Reshaping a nanobody against a SWIM-type domain

The target is a SWIM-type domain-containing protein from Pyrodictiaceae: MSVVEQLVKTAKRSTISAIRILNQDRILYMKLVSTNIVSAMVRGDSGSTYKVIVDIRRGCYYCTCPANIRGRLCKHVIAVIIALERRYGVVVRPKPPSSLASSE

The starting nanobody, numbered sequentially along its chain, is: QVQLVESGGGLVQAGGSLRLSCGASGTIDIIYEMGWYRQASGKQRELVASIDIFGRTDYADSVKGRFTISRDNAKNTVYLQMNSLKPEDTAVYYCKATIIDDDGLRDYWGQGTQVTVSS

All structures and binding outcomes here are computer predictions rather than laboratory measurements.

What happens when the nanobody takes D29->G, F54->H, R56->Y and D101->R? Result: the variant underperforms in silico, with no reliable pose. In the parent sequence (the best design so far), F54 in CDR2 rests against target I53, D55, C60, Y61 and Y62. Histidine is smaller and more polar, but the salt bridges from binder D29 to target K51 and binder R56 to target D55 are removed too, so the cause is unclear.

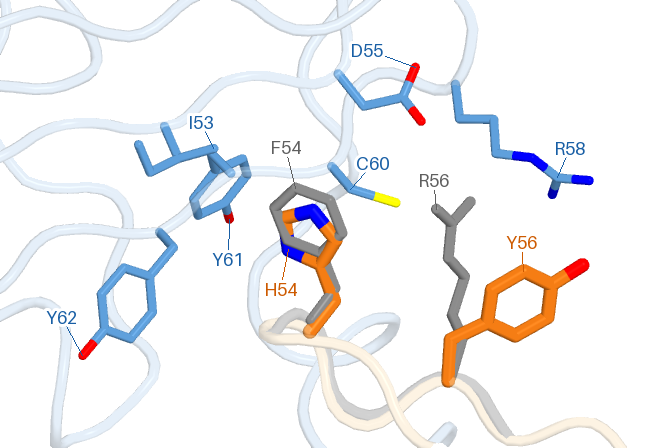
F54->H and R56->Y overlaid on the parent pose near target D55, R58 and Y62, with old side chains gray, new ones orange and target residues blue. The close-ups each come from a single predicted structure, whose polar contacts are dashed; a bond that most other predictions lack is treated as absent in the text.

How does D29->L in CDR1 fare with F54->V in CDR2? Result: it is inferior by the score, and the model cannot place it confidently. Leucine cannot pair with target K51, and valine, though hydrophobic, probably covers too little of the surface that the ring occupies.

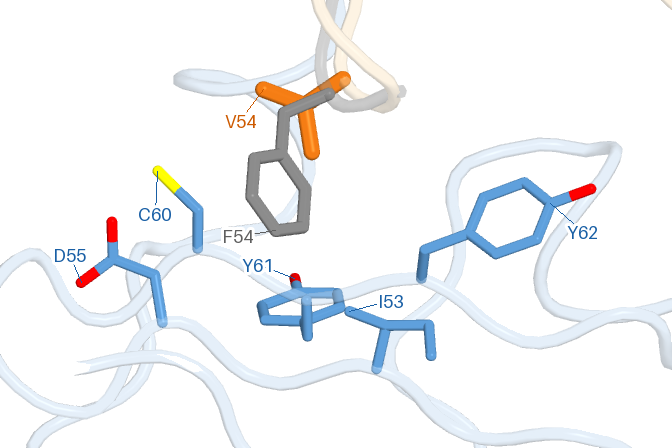
F54->V overlaid on the parent pose beside target I53, C60 and Y62.

What about I30->W, I53->A, G55->K and R56->Y? Result: the variant underperforms in silico and lacks a dependable pose. Binder I30 originally lies against target K51, and binder I53 against target Y62. Enlarging one, trimming the other or losing the flexible glycine could each disturb the fit.

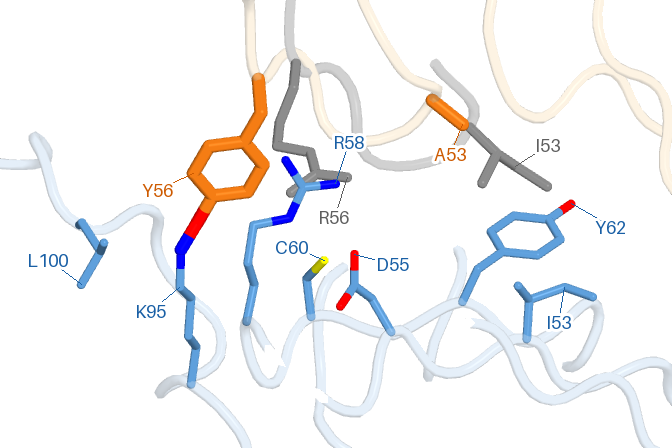
R56->Y and I53->A near target D55, R58 and Y62.

What do the neighboring CDR2 replacements F54->E and G55->R do? Result: they are inferior by the score, leaving the pose uncertain. Binder G55 has no lasting contact to lose, whereas glutamate at 54 would put a charge on a largely nonpolar patch next to the target's acidic D55.

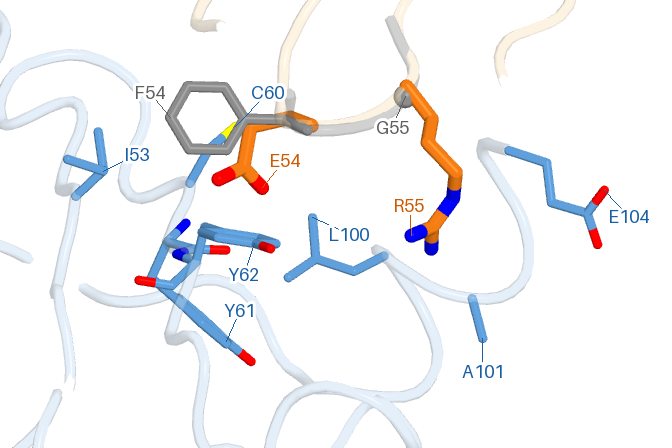
F54->E and G55->R overlaid on the parent pose near target I53, C60 and Y62.

And D29->E with F54->K? Result: this pair underperforms in silico, again without a trustworthy pose. Glutamate keeps the charge that pairs with target K51, so the likelier problem is swapping a flat ring for a flexible, charged lysine.

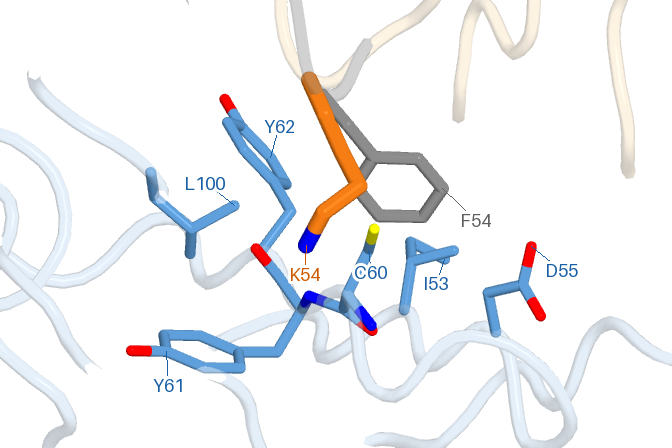
F54->K overlaid on the parent pose beside target I53, D55 and Y62.

How do Y32->S in CDR1 and D103->L in CDR3 compare? Result: the variant is inferior by the score, and its placement is unresolved. Binder Y32 leans on target I37, which serine may be too short to reach. Binder D103 has no steady partner at this stage.

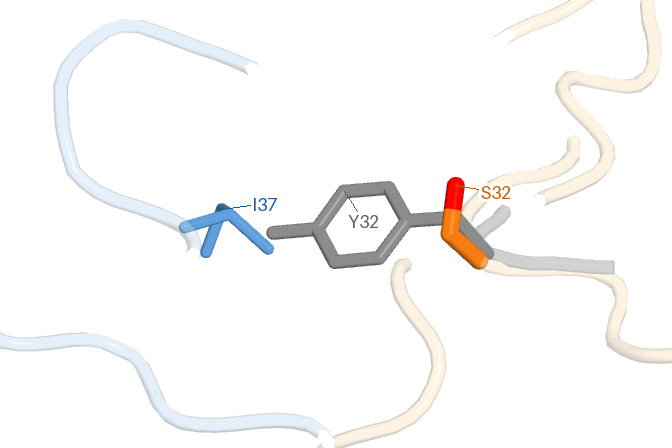
Y32->S beside target I37.

What comes of D29->W with F54->N? Result: it underperforms in silico, yielding no convincing complex. Tryptophan gives up the charge pairing with target K51, and the small, polar asparagine seems a poor substitute for a ring against target Y61 and Y62.

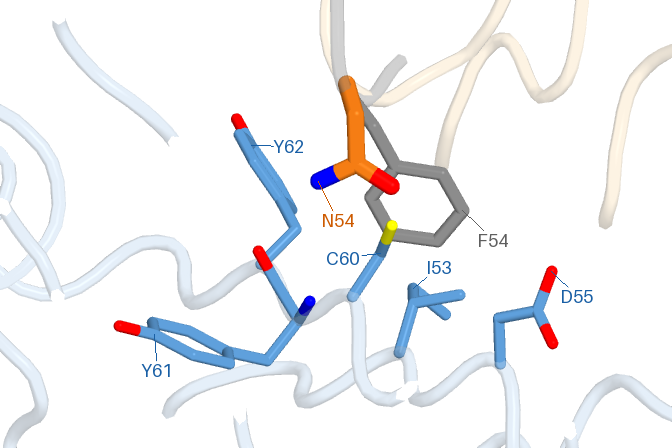
F54->N overlaid on the parent pose beside target C60, Y61 and Y62.

What if the replacements are Y32->I and F54->Y? Result: the variant is inferior by the score, with no settled pose. Tyrosine adds only a hydroxyl at 54, so either that site has little tolerance for it or isoleucine cannot reproduce the contact between binder Y32 and target I37.

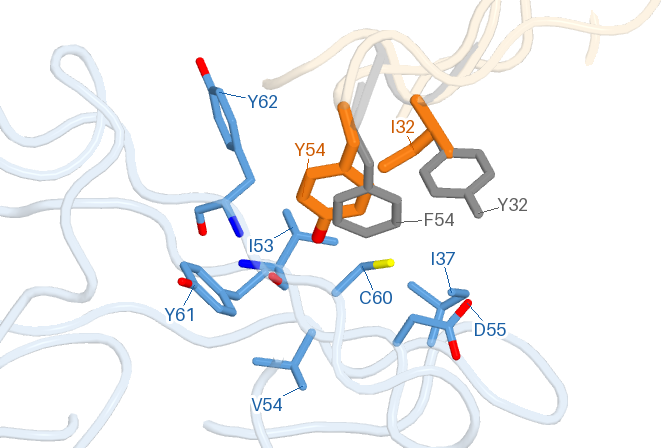
F54->Y and Y32->I overlaid on the parent pose near target I37, I53 and Y62.

How does F54->R fare alongside D101->N, D102->G and D103->I in CDR3? Result: the combination underperforms in silico and cannot be positioned reliably. Besides losing the ring at 54, it strips three negative charges from a loop near target K31, to which binder D102 makes a backbone hydrogen bond. Either could matter.

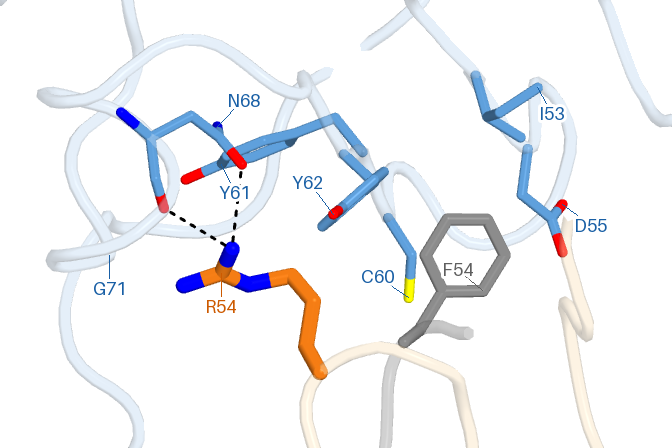
F54->R near target I53, D55 and Y62.

What follows from Y32->W, G55->Y, I100->M and D102->Q? Result: the variant is inferior by the score, its pose in doubt. In the parent sequence, Y32 and I100 cover target I37, V33 and I53. Their substitutes remain hydrophobic but differ in shape, and the old contacts do not single out a cause.

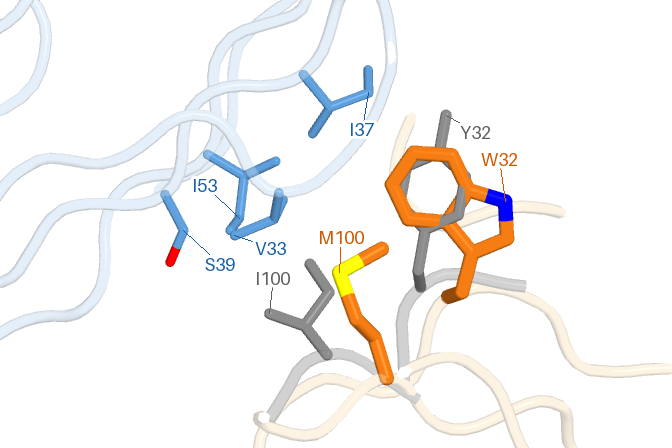
I100->M and Y32->W near target V33, I37 and I53.

What about I53->R and F54->L, side by side in CDR2? Result: they underperform in silico, and no firm pose emerges. Both original residues touch target Y62, so adding a charge and removing the ring plausibly disrupts one shared hydrophobic contact.

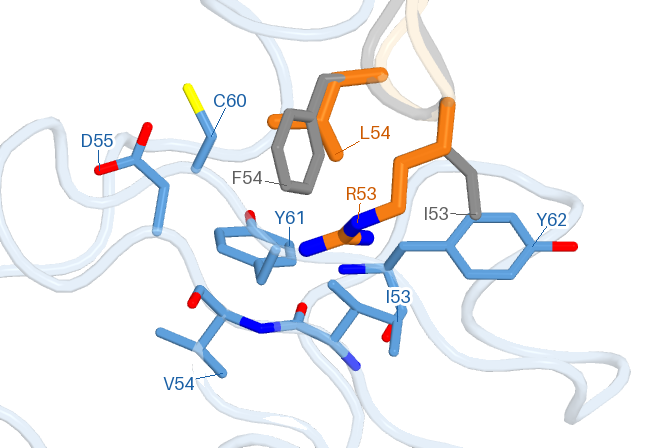
F54->L and I53->R overlaid on the parent pose near target I53, Y61 and Y62.

How does the nanobody respond to R56->K and I100->Q? Result: the variant is inferior by the score and has no credible pose. Lysine preserves the positive charge that attracts target D55 but sits close to target R58, while glutamine brings a polar group toward target V33 and I53. Their effects cannot be separated.

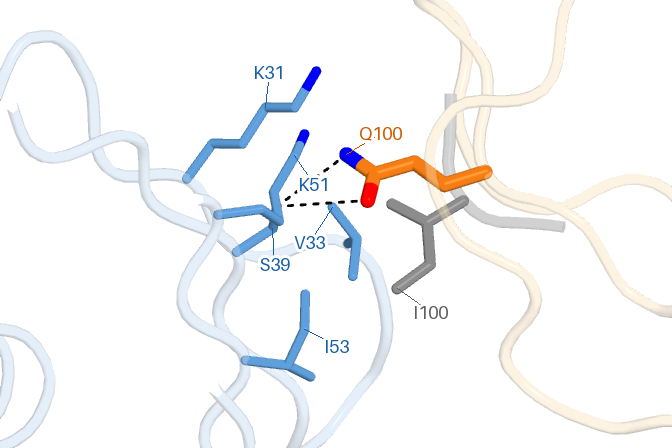
I100->Q near target K31, V33 and I53.

What do I53->S in CDR2 and L105->I in CDR3 bring? Result: the pair underperforms in silico, with uncertain placement. Serine offers little nonpolar surface to target Y62, and isoleucine's branching may alter how binder position 105 meets target S34.

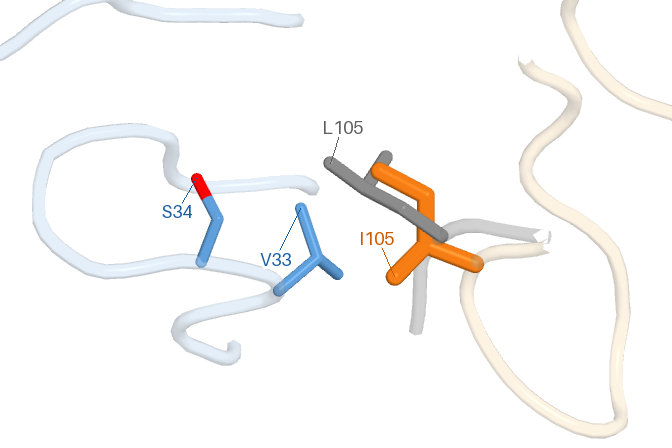
L105->I overlaid on the parent pose beside target V33 and S34.

And I53->V with D101->E? Result: the variant is about level by the score, so the parent sequence stays. Valine still packs against target Y62, suggesting that a slightly smaller hydrophobic residue suffices. Binder position 101 merely goes from grazing target K31 to grazing target V33.

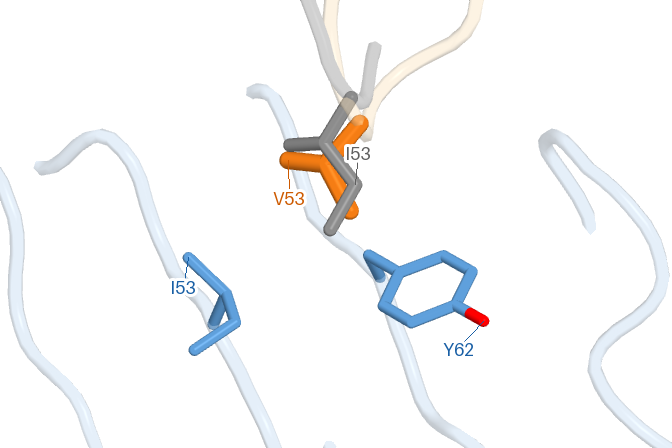
I53->V beside target I53 and Y62.

What happens with R56->Y in CDR2 and G104->S in CDR3? Result: the variant outperforms in silico and becomes the parent sequence. Arginine paired with target D55 but also crowded the like-charged target R58. Tyrosine lies against target R58 and C60 and hydrogen bonds to target K95, while binder D52 gains a salt bridge to R58. Position 104 only brushes target V33 either way, so relief of repulsion is the likelier explanation. The earlier losses involving R56->Y probably stem from its companions.

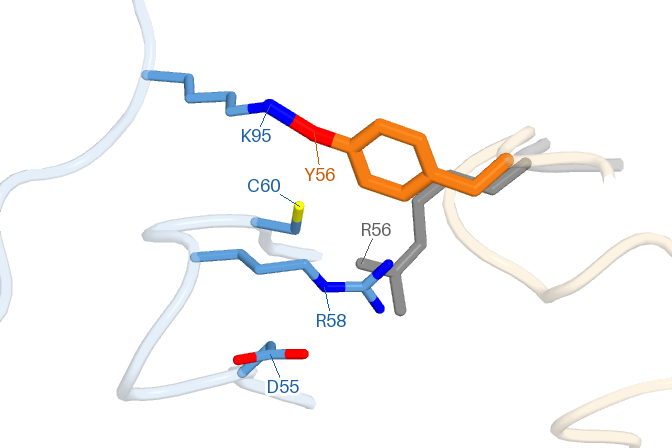
R56->Y among target D55, R58, C60 and K95.

How do D29->K and Y56->L fare on this new parent sequence? Result: they perform about equally in silico and are not kept. The salt bridge to target K51 disappears, as does the hydrogen bond to target K95, and leucine only skims target R58 and C60. The contacts do not explain the tie, but neither lost bond appears essential.

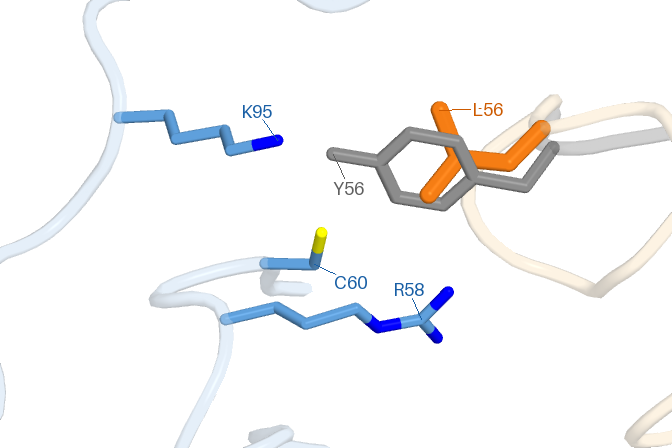
Y56->L near target R58, C60 and K95.

What about D52->Y and Y56->Q, both in CDR2? Result: the variant is inferior by the score, with no dependable pose. Binder D52 loses its charge pairing with target R58, and neutral glutamine offers no substitute. Tyrosine may also be too bulky at 52.

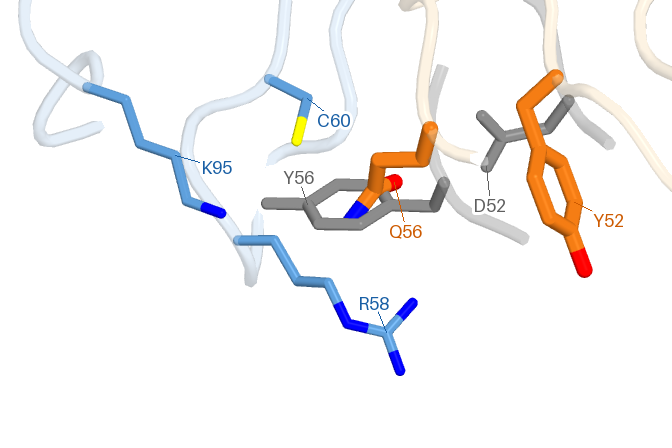
Y56->Q and D52->Y near target R58, C60 and K95.

What comes of I30->F in CDR1 with I100->S, D101->E and D103->F in CDR3? Result: the variant outperforms in silico by a wide margin, and all four are carried forward. The pose shifts. Binder position 30 moves from target K51 onto target V33 and I53, while position 100, previously against that I53, now just grazes V33. Binder D103, which in this parent sequence lies against target Y29 and K31, becomes a ring that also reaches V33. Position 101 stays without a steady partner. The two phenylalanines plausibly cover the target's strands better, with serine making room, though no replacement is tested alone.

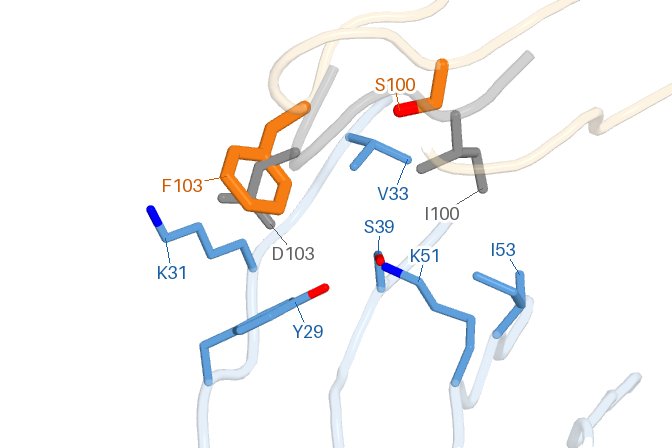
D103->F and I100->S near target Y29, K31, V33 and I53.

How do D52->N and Y56->E in CDR2 compare? Result: the variant is superior by the score and becomes the parent sequence. Asparagine gives up the salt bridge to target R58, retaining only a light touch. Glutamate trades tyrosine's contact with target C60 and hydrogen bond to target K95 for salt bridges to both R58 and K95. The negative charge seems better placed at 56, where it serves two partners.

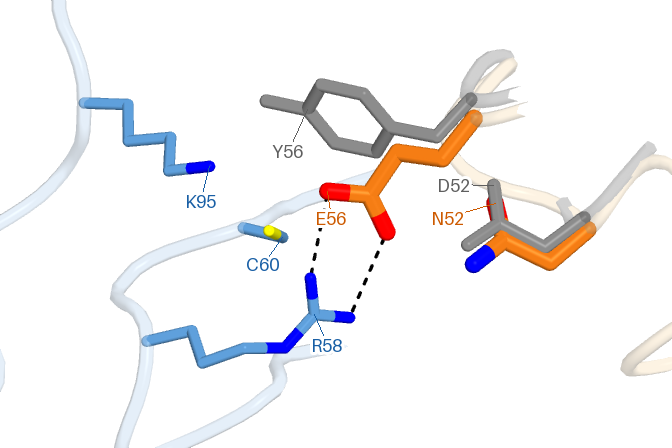
Y56->E and D52->N near target R58, C60 and K95.

That variant is the best overall, with a confidently modelled interface and a predicted standing far above the start. It carries I30->F, D52->N, R56->E, I100->S, D101->E, D103->F and G104->S: QVQLVESGGGLVQAGGSLRLSCGASGTIDFIYEMGWYRQASGKQRELVASINIFGETDYADSVKGRFTISRDNAKNTVYLQMNSLKPEDTAVYYCKATISEDFSLRDYWGQGTQVTVSS

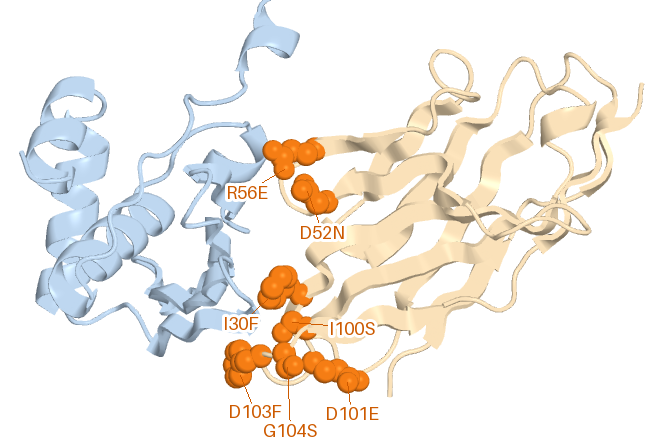
The final complex, target pale blue and nanobody pale orange, with side chains that differ from the start as orange spheres.

The predictions favor hydrophobic coverage of this target's strands. Binder F54 sits against target I53, D55, C60, Y61 and Y62, helped by isoleucine or valine at binder position 53. Binder F30 covers target V33, I37, S39 and I53, and binder F103 covers target Y29, K31 and V33, with a small serine at binder position 100. Binder Y32 on target I37 and binder L105 on target S34 complete the packing.

Around that surface, the predictions favor an acidic residue at binder position 56, facing target R58 and K95, with asparagine at 52. Binder D29 pairs with target K51 but appears dispensable, and framework N73 adds a hydrogen bond to target Y62.

The model disfavors a positive charge at binder position 56 and, apparently, a bulky residue at 52 or a tiny or charged one at 53. Every variant that alters binder F54 or Y32 loses its confident pose, so although those changes always come with others, the predictions favor leaving both rings in place.